Shaping a nanobody against LolB

A proline stood in a loop of the target, with a leucine beside it, offering a small nonpolar knob next to a stretch of β-strands. The target was the outer-membrane lipoprotein LolB from Comamonas, possibly just one domain of it, and the binder was a nanobody. All structures and outcomes described here were computed with a structural model and have not been verified by measurement.

The target sequence: MALQILNPDGSPQDSWSASFQLQGTPSAGQLDIFSPLGSQLALLHWSPDGAWLRQGSEETASDSLPALIERSLGTAVPIEAFFAWLQGHPLQAQGWHADLGQYTQGRISARRTDPLPQAQLKIILQPAP

The starting nanobody: EVQLVESGGGLVQPGGSLRLSCAASGFTDDDYVTAWFRQAPGKEREGVSGIGNDDGVTYYADSVKGRFTISSDNAKNTVYLQMNSLRPEDTAVYYCARVYLGVSTSGDPNLSYYWGKGTLVTVSS

A model of the two together, with the target as the first chain:
Amino acid sequence: MALQILNPDGSPQDSWSASFQLQGTPSAGQLDIFSPLGSQLALLHWSPDGAWLRQGSEETASDSLPALIERSLGTAVPIEAFFAWLQGHPLQAQGWHADLGQYTQGRISARRTDPLPQAQLKIILQPAP
Amino acid sequence: EVQLVESGGGLVQPGGSLRLSCAASGFTDDDYVTAWFRQAPGKEREGVSGIGNDDGVTYYADSVKGRFTISSDNAKNTVYLQMNSLRPEDTAVYYCARVYLGVSTSGDPNLSYYWGKGTLVTVSS
Repeated sequence: MALQILNPDGSPQDSWSASFQLQGTPSAGQLDIFSPLGSQLALLHWSPDGAWLRQGSEETASDSLPALIERSLGTAVPIEAFFAWLQGHPLQAQGWHADLGQYTQGRISARRTDPLPQAQLKIILQPAP
Repeated sequence: EVQLVESGGGLVQPGGSLRLSCAASGFTDDDYVTAWFRQAPGKEREGVSGIGNDDGVTYYADSVKGRFTISSDNAKNTVYLQMNSLRPEDTAVYYCARVYLGVSTSGDPNLSYYWGKGTLVTVSS
């Protein structure tokens, strides 16, 4: 995963890359985020009863999954869209638009144009056997 | 066909320097991280350093921070690891790897890498 937050002129304001694993459903699941060197950066777990985030030795509980996603990724990504895009479905949500034209080549591109600041998300997947 | 080819390994005295190169070919993506891993005899492979191809963001293990510097020359599709102040414990086979994002199947994180063949670095008197 590569994530960029964009300045008003479209240049990158903030940028980072990670590996991730997504499990479960939008209503109950787990998101594991790893550095490119293999260290766990964040573990996000949610259910109908709430959400929980671990970053290093810090743990944060919240009633707001979107707030924890923003804390772990640096921008709000709708979790239902994330699940849909990984399955090859171009769900639009909360200003996010996905380009799945290269999905069969393991590529997902998504961009949020509203609200500002703009964000861009690129995911590269290994093809399934 | 994609390939990662490491070079620059060798024998060096403690306190010395080496520069490793990782030449990539056949890759067309601009949204990946190139990383160096190392494996000493009898130890597990460990992450050393990485650099984002598009954003230039760098990553370092604590054990090498301040001694190793990663850089890239995108025109040559090559990533460099400058290793300074080398110690005997830096002795290992160094692997270049390309980091893929996690796959949607099984959740196995070990599928996140494409590995080079490795280059041996020996730090000894």

Residues are numbered sequentially along each chain, not by an antibody scheme. At the start, binder residues Val33, Phe37, Tyr59 and Val99 gathered around the knob, the target's Pro36 and Leu37. Binder Asp29 and Asp31 formed salt bridges with target Arg107 and Lys122, respectively. Each step changed the reference, the best design so far, and was compared with it. Changes always refer to the binder.

Step 1 was Y59F, in CDR2, where the tyrosine hydrogen-bonded to the backbone of target Ser17 and rested against Pro36 and Leu37. The variant was predicted to show weaker binding than the reference. The model could not place it with confidence. Phenylalanine lacks only the hydroxyl, so that group probably helped anchor the starting pose.

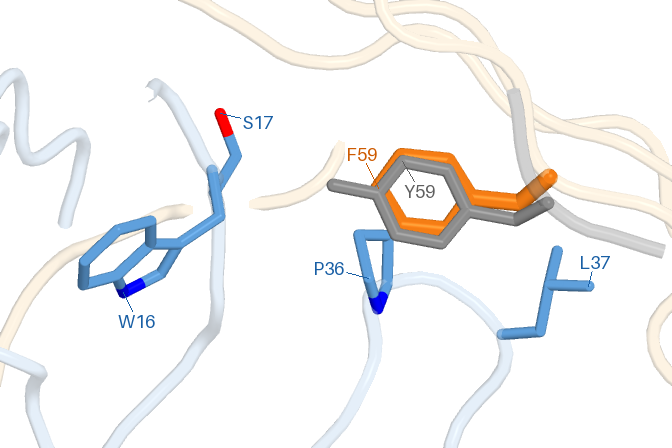
Y59F near target Trp16, Ser17, Pro36 and Leu37, with the old side chain gray, the new one orange and target residues blue. Each close-up shows one of several predicted models, with close polar atoms joined by dashes; the text counts only contacts that most of the models share.

Step 2 was A35W, at a CDR1 alanine that grazed target Pro36 and Leu37. A35W seemed to diminish predicted affinity greatly, and no reliable pose emerged. A methyl group already reached the knob, so an indole presumably had no room.

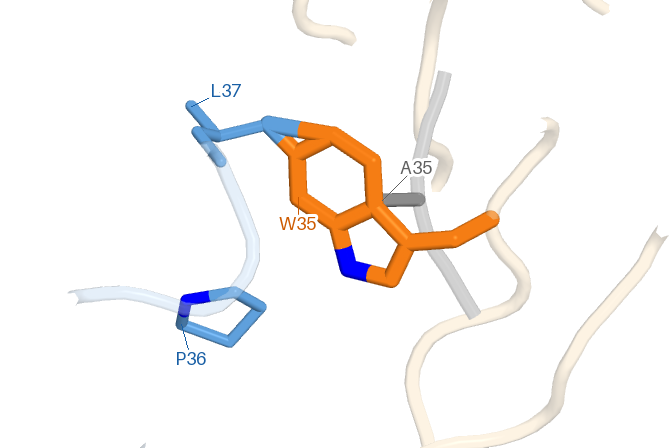
A35W beside target Pro36 and Leu37.

Step 3 was G50N, at a CDR2 glycine in faint contact with target Leu37. The change sharply decreased modelled affinity and left the binding geometry uncertain. A polar side chain may have crowded the space that received the leucine.

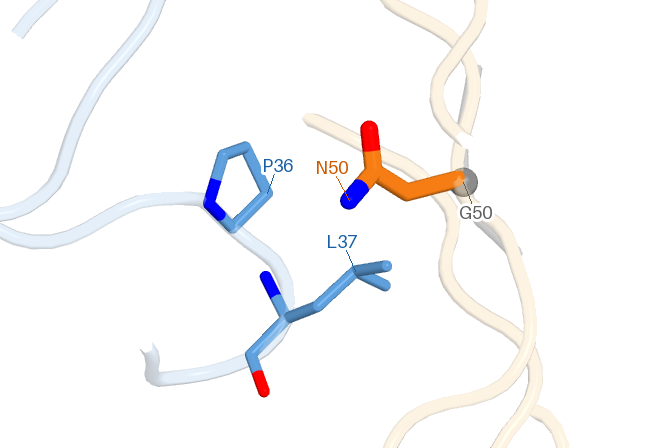
G50N, laid onto the reference's pose, with target Pro36 and Leu37.

Step 4 was D29P, replacing the CDR1 aspartate paired with target Arg107. Carrying it, the nanobody was expected to bind much like the reference. Proline only brushed the arginine, while CDR3 traded contacts: Val103 gained target Ile123, and Leu101 lost its backbone bond to target Ile124. The salt bridge was apparently dispensable, or its loss was offset. The reference stayed.

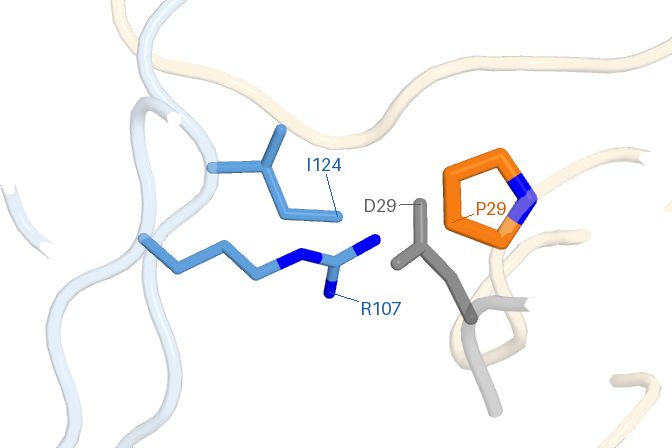
D29P with target Arg107 and Ile124.

Step 5 was D31L + D54N + S112I. Asp31 in CDR1 paired with target Lys122, while Asp54 in CDR2 and Ser112 in CDR3 skimmed target Gln4 and Ser19, respectively. So changed, the nanobody was predicted to bind about as strongly. Leu31 lay against target Ala2, Lys122 and Ile124, Asn54 grazed Lys122, and Ile112 met Gln126. New packing may have balanced the loss of the salt bridge and of hydrogen bonds elsewhere. None of these changes was kept.

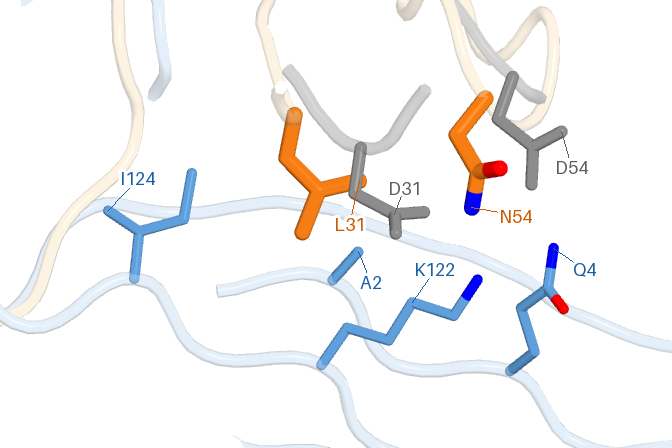
D31L + D54N among target Ala2, Gln4, Lys122 and Ile124.

Step 6 was S112F, at that same serine near target Ser19. The variant was predicted to show stronger binding and became the reference. The ring settled on target Leu125 and Pro127, and the pose shifted. Binder Asp30 gained a salt bridge to target Arg107 and binder Leu101 reached target Ala18 and Pro36, although Tyr59 lost its hydrogen bond. Covering nonpolar surface beyond a serine's reach plausibly helped, but the whole interface had adjusted.

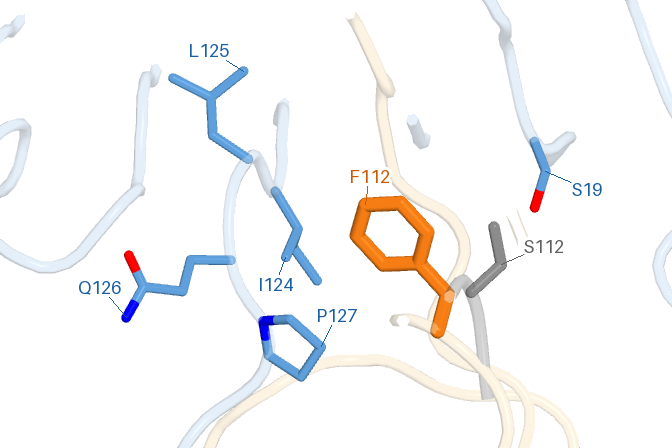
S112F with target Ser19, Leu125, Gln126 and Pro127.

Step 7 was L101K. This CDR3 leucine made a backbone hydrogen bond with target Met1 and packed against Ser17, Ala18 and Pro36. L101K seemed to diminish computed affinity. Lysine kept the backbone bond and added a hydrogen bond to Ser17, but gave up Ala18 and Pro36. Binder Val103 also lost target Phe82, and Phe112 lost target Leu125. The added polar bonding probably could not repay the lost nonpolar packing.

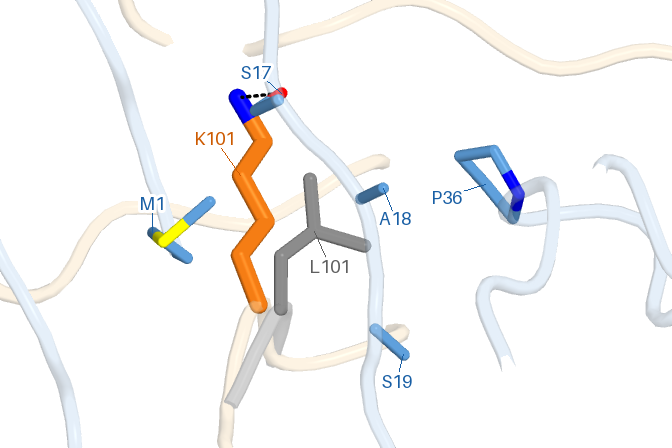
L101K with target Met1, Ser17, Ala18 and Pro36.

Step 8 was Y59T + S104E + F112Y. Tyr59 covered the knob, Ser104 in CDR3 paired its backbone with target Phe20 and Leu22, and Phe112 lay on target Leu125 and Pro127. Together the changes greatly decreased predicted affinity. Glu104 preserved the backbone pairing, but Thr59 held only Leu37 of the knob, and Tyr112 moved to target Gln126. Thinner nonpolar contact was a likely cause, though no single change could be blamed.

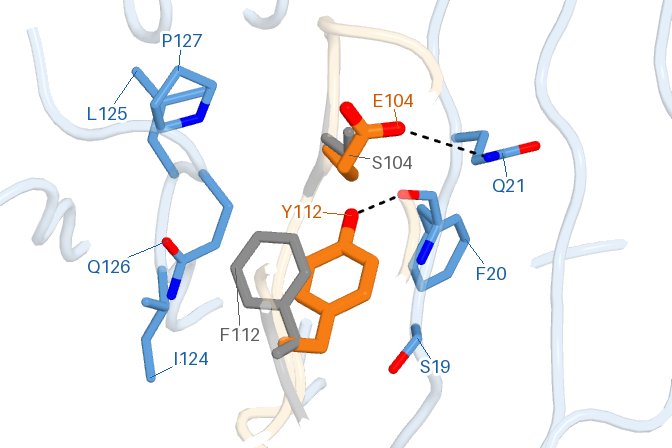
F112Y + S104E near target Ser19 to Gln21 and Ile124 to Pro127.

Step 9 was Y59W + L101F + T105S. Tyr59 and Leu101 both touched target Pro36, and Thr105 in CDR3 lightly met target Leu22. Carrying these changes, the nanobody was predicted to be a far weaker binder, with no dependable pose. Enlarging two residues around the same proline may have overfilled the space, but the effects were not separated.

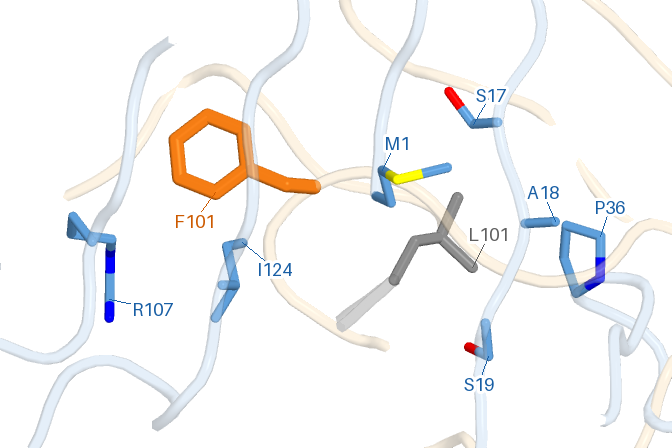
L101F, laid onto the reference's pose, near target Met1, Ser17, Ala18 and Pro36.

Step 10 was Y100R + L101P + N110V, all in CDR3. Tyr100 rested on target Pro127, Leu101 on target Ser17, Ala18 and Pro36, and Asn110 had no stable partner. So changed, the nanobody was expected to bind more strongly, and it became the reference. Arg100 packed against target Ile124 and hydrogen-bonded to Gln126 through backbone, despite sitting near the like charge of Arg107. Pro101 kept the leucine's contacts, and Val110 met target Gln126. Binder Asp31 now paired with Arg107, Val57 reached target Ser15, and Tyr59 regained its bond to Ser17, while Phe112 left Leu125 and Pro127. Proline may have stiffened the loop in a useful shape, but the gain belonged to the set as a whole.

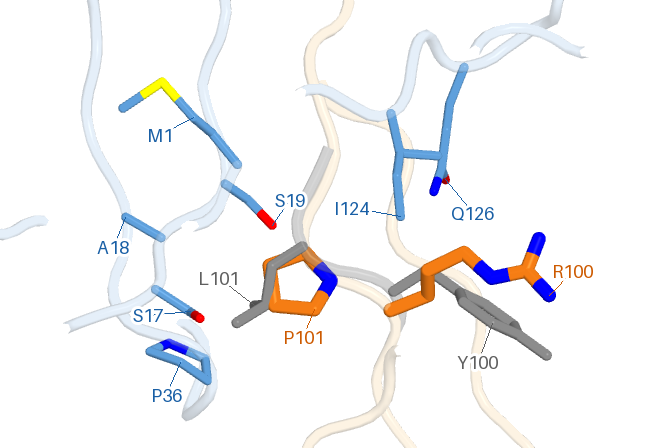
L101P + Y100R with target Met1, Ser17, Ala18, Pro36, Ile124 and Gln126.

Step 11 was V57S + S104V + D108T. Val57 in CDR2 lay against target Ser15, Ser104 paired with the target strand at Phe20 and Leu22, and Asp108 in CDR3 grazed target Gln21. The variant was predicted to show much weaker binding and could not be positioned reliably. A branched side chain at 104 might have disturbed the pairing, but there were no contacts to confirm this.

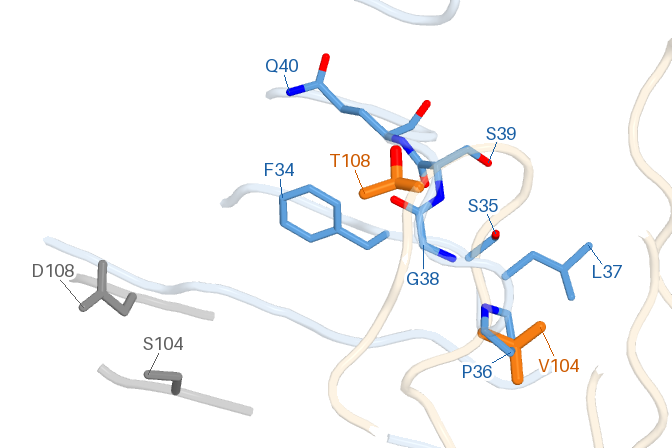
S104V + D108T, laid onto the reference's pose, with target Phe34 to Gln40.

Step 12 was Y59E + V110I + L111I. Tyr59 bonded to target Ser17 and covered the knob, Val110 touched target Gln126, and Leu111 in CDR3 skimmed Ser19 and Gln126. The combination seemed to diminish modelled affinity. Glu59 hydrogen-bonded to target Ser35 and kept Leu37, but lost Ser17 and Pro36. Ile110 had no lasting contact, while Ile111 packed against target Ser19 and Phe34. Losing the ring over the knob was a plausible cost, though it was not isolated.

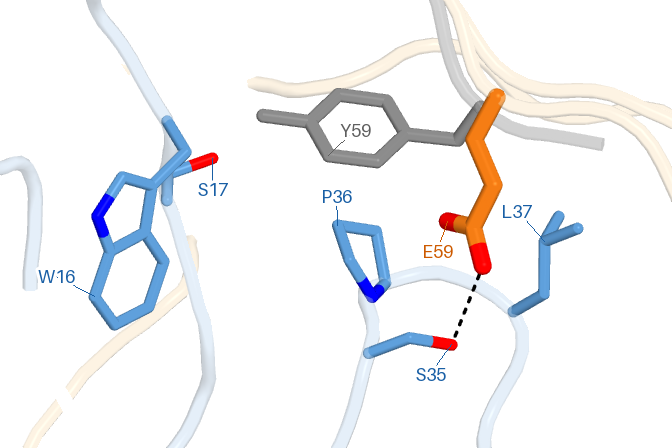
Y59E with target Ser17, Ser35, Pro36 and Leu37.

Step 13 was G102H, at a CDR3 glycine whose backbone hydrogen-bonded to target Ser19 and Phe20. The change increased predicted affinity and was carried into the reference. Histidine kept those bonds and laid its ring against target Ile124 and Gln126, although binder Arg100 lost its bond to Gln126. The likely benefit was a side chain that filled unused space while leaving the strand pairing intact.

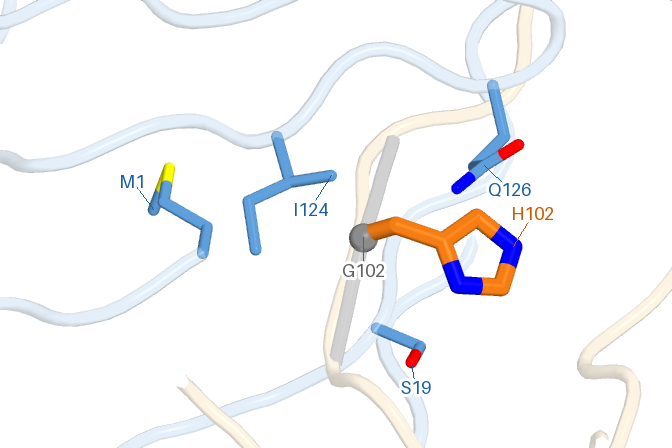
G102H with target Met1, Ser19, Ile124 and Gln126.

Step 14 was H102G + S104T + D108N. His102 and Ser104 both bonded to the target strand around Phe20, with the histidine also covering Ile124 and Gln126, and Asp108 brushed target Gln21. Carrying these changes, the nanobody was expected to be a weaker binder. Gly102 kept only the bond to target Ser19, Thr104 exchanged its backbone pairing for contact with target Ala128, and Asn108 remained marginal. Removing the histidine probably cost something, given step 13, and the loosened pairing may have added to it.

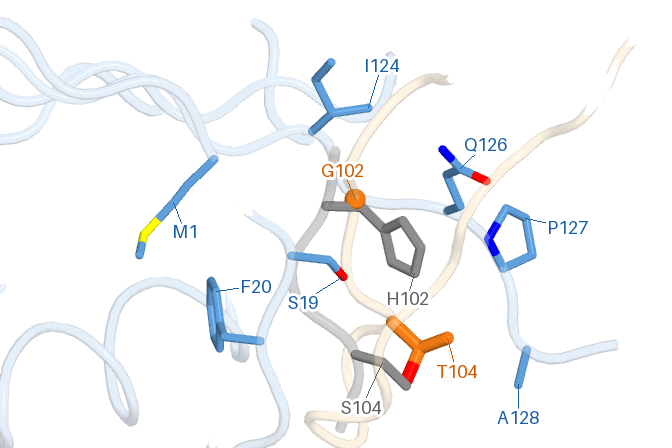
H102G + S104T with target Ser19, Phe20, Ile124, Gln126 and Ala128.

Step 15 was D30F + P101E + T105I. Asp30 in CDR1 paired with target Arg107, Pro101 bonded to target Met1 and sat on Ser17 and Ala18, and Thr105 grazed target Leu22 and Gln126. So changed, the nanobody was predicted to bind far less strongly, and no convincing pose was found. Losing a salt bridge or placing charge at 101 could each have contributed, the latter echoing step 7.

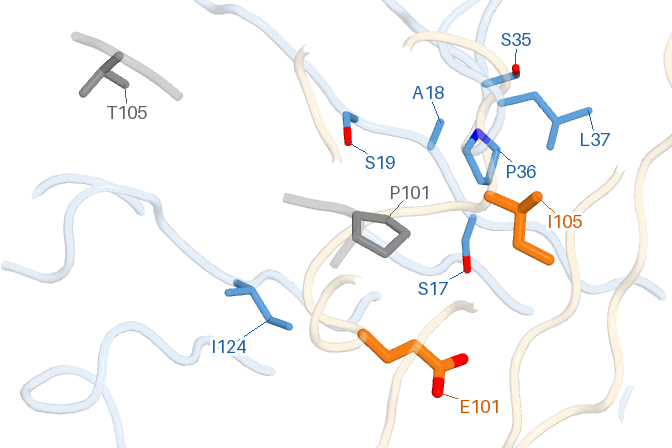
P101E + T105I, laid onto the reference's pose, near target Ser17, Ala18, Pro36 and Ile124.

Step 16 was P109R, at a CDR3 proline that scarcely met target Gln21. The variant was predicted to show much weaker binding, and its placement was uncertain. So slight a contact did not explain the loss. The proline may have held the loop's shape, or arginine may not have fitted.

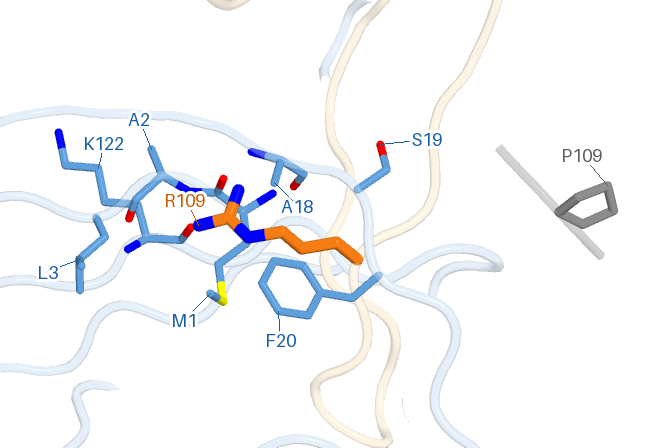
P109R, laid onto the reference's pose, near target Met1 to Leu3, Ala18 to Phe20 and Lys122.

Step 17 was S104Y, at the serine paired with the backbone of target Phe20 and Leu22. S104Y seemed to diminish computed affinity. Tyrosine kept the pairing and added packing against target Gln21 and Gln126, but binder Asp30 lost its salt bridge to target Arg107. The bulky ring may have nudged the binder, at a greater cost than its new contacts repaid.

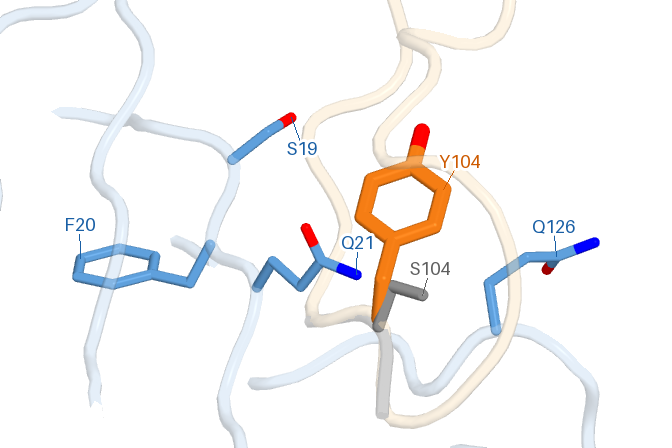
S104Y with target Ser19, Phe20, Gln21 and Gln126.

The best design overall came from step 13 and carried Y100R + L101P + G102H + N110V + S112F, all in CDR3. It was predicted to bind far better than the start, with a confidently modelled interface.

Its sequence: EVQLVESGGGLVQPGGSLRLSCAASGFTDDDYVTAWFRQAPGKEREGVSGIGNDDGVTYYADSVKGRFTISSDNAKNTVYLQMNSLRPEDTAVYYCARVRPHVSTSGDPVLFYYWGKGTLVTVSS

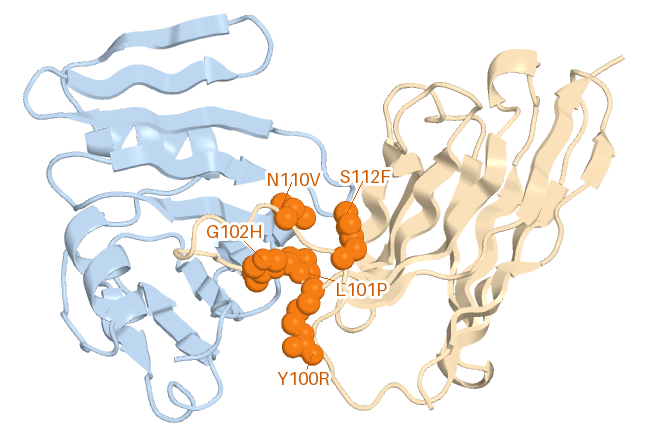
The final complex, with the target pale blue, the binder pale orange and side chains that differ from the start as orange spheres.

For this target, the predictions favored a CDR3 whose backbone paired with the target's strands. Binder residues 101 to 104 carried that pairing, bonding to target Met1, Phe20, Leu22, Ile124 and Gln126. Their preferred side chains were compact and nonpolar at 101, histidine over glycine at 102, and a small serine at 104. Val103, which was never varied, packed against target Phe20, Leu86 and Ile123, and Val110 finished on target Ser19 and Phe34. Phenylalanine at 112 helped when introduced, although its contacts did not persist.

Around the target's Pro36 and Leu37, the predictions favored tyrosine at binder position 59, offering both a ring and a hydroxyl, alongside Val33 and Phe37, with alanine at 35 and glycine at 50 leaving room. Binder Asp30 and Asp31 supplied negative charge opposite target Arg107. The modelled results argued against crowding the knob, putting charge at 101, enlarging Ser104 or exchanging Pro109 for arginine, and against trusting an added contact that came at the expense of existing ones.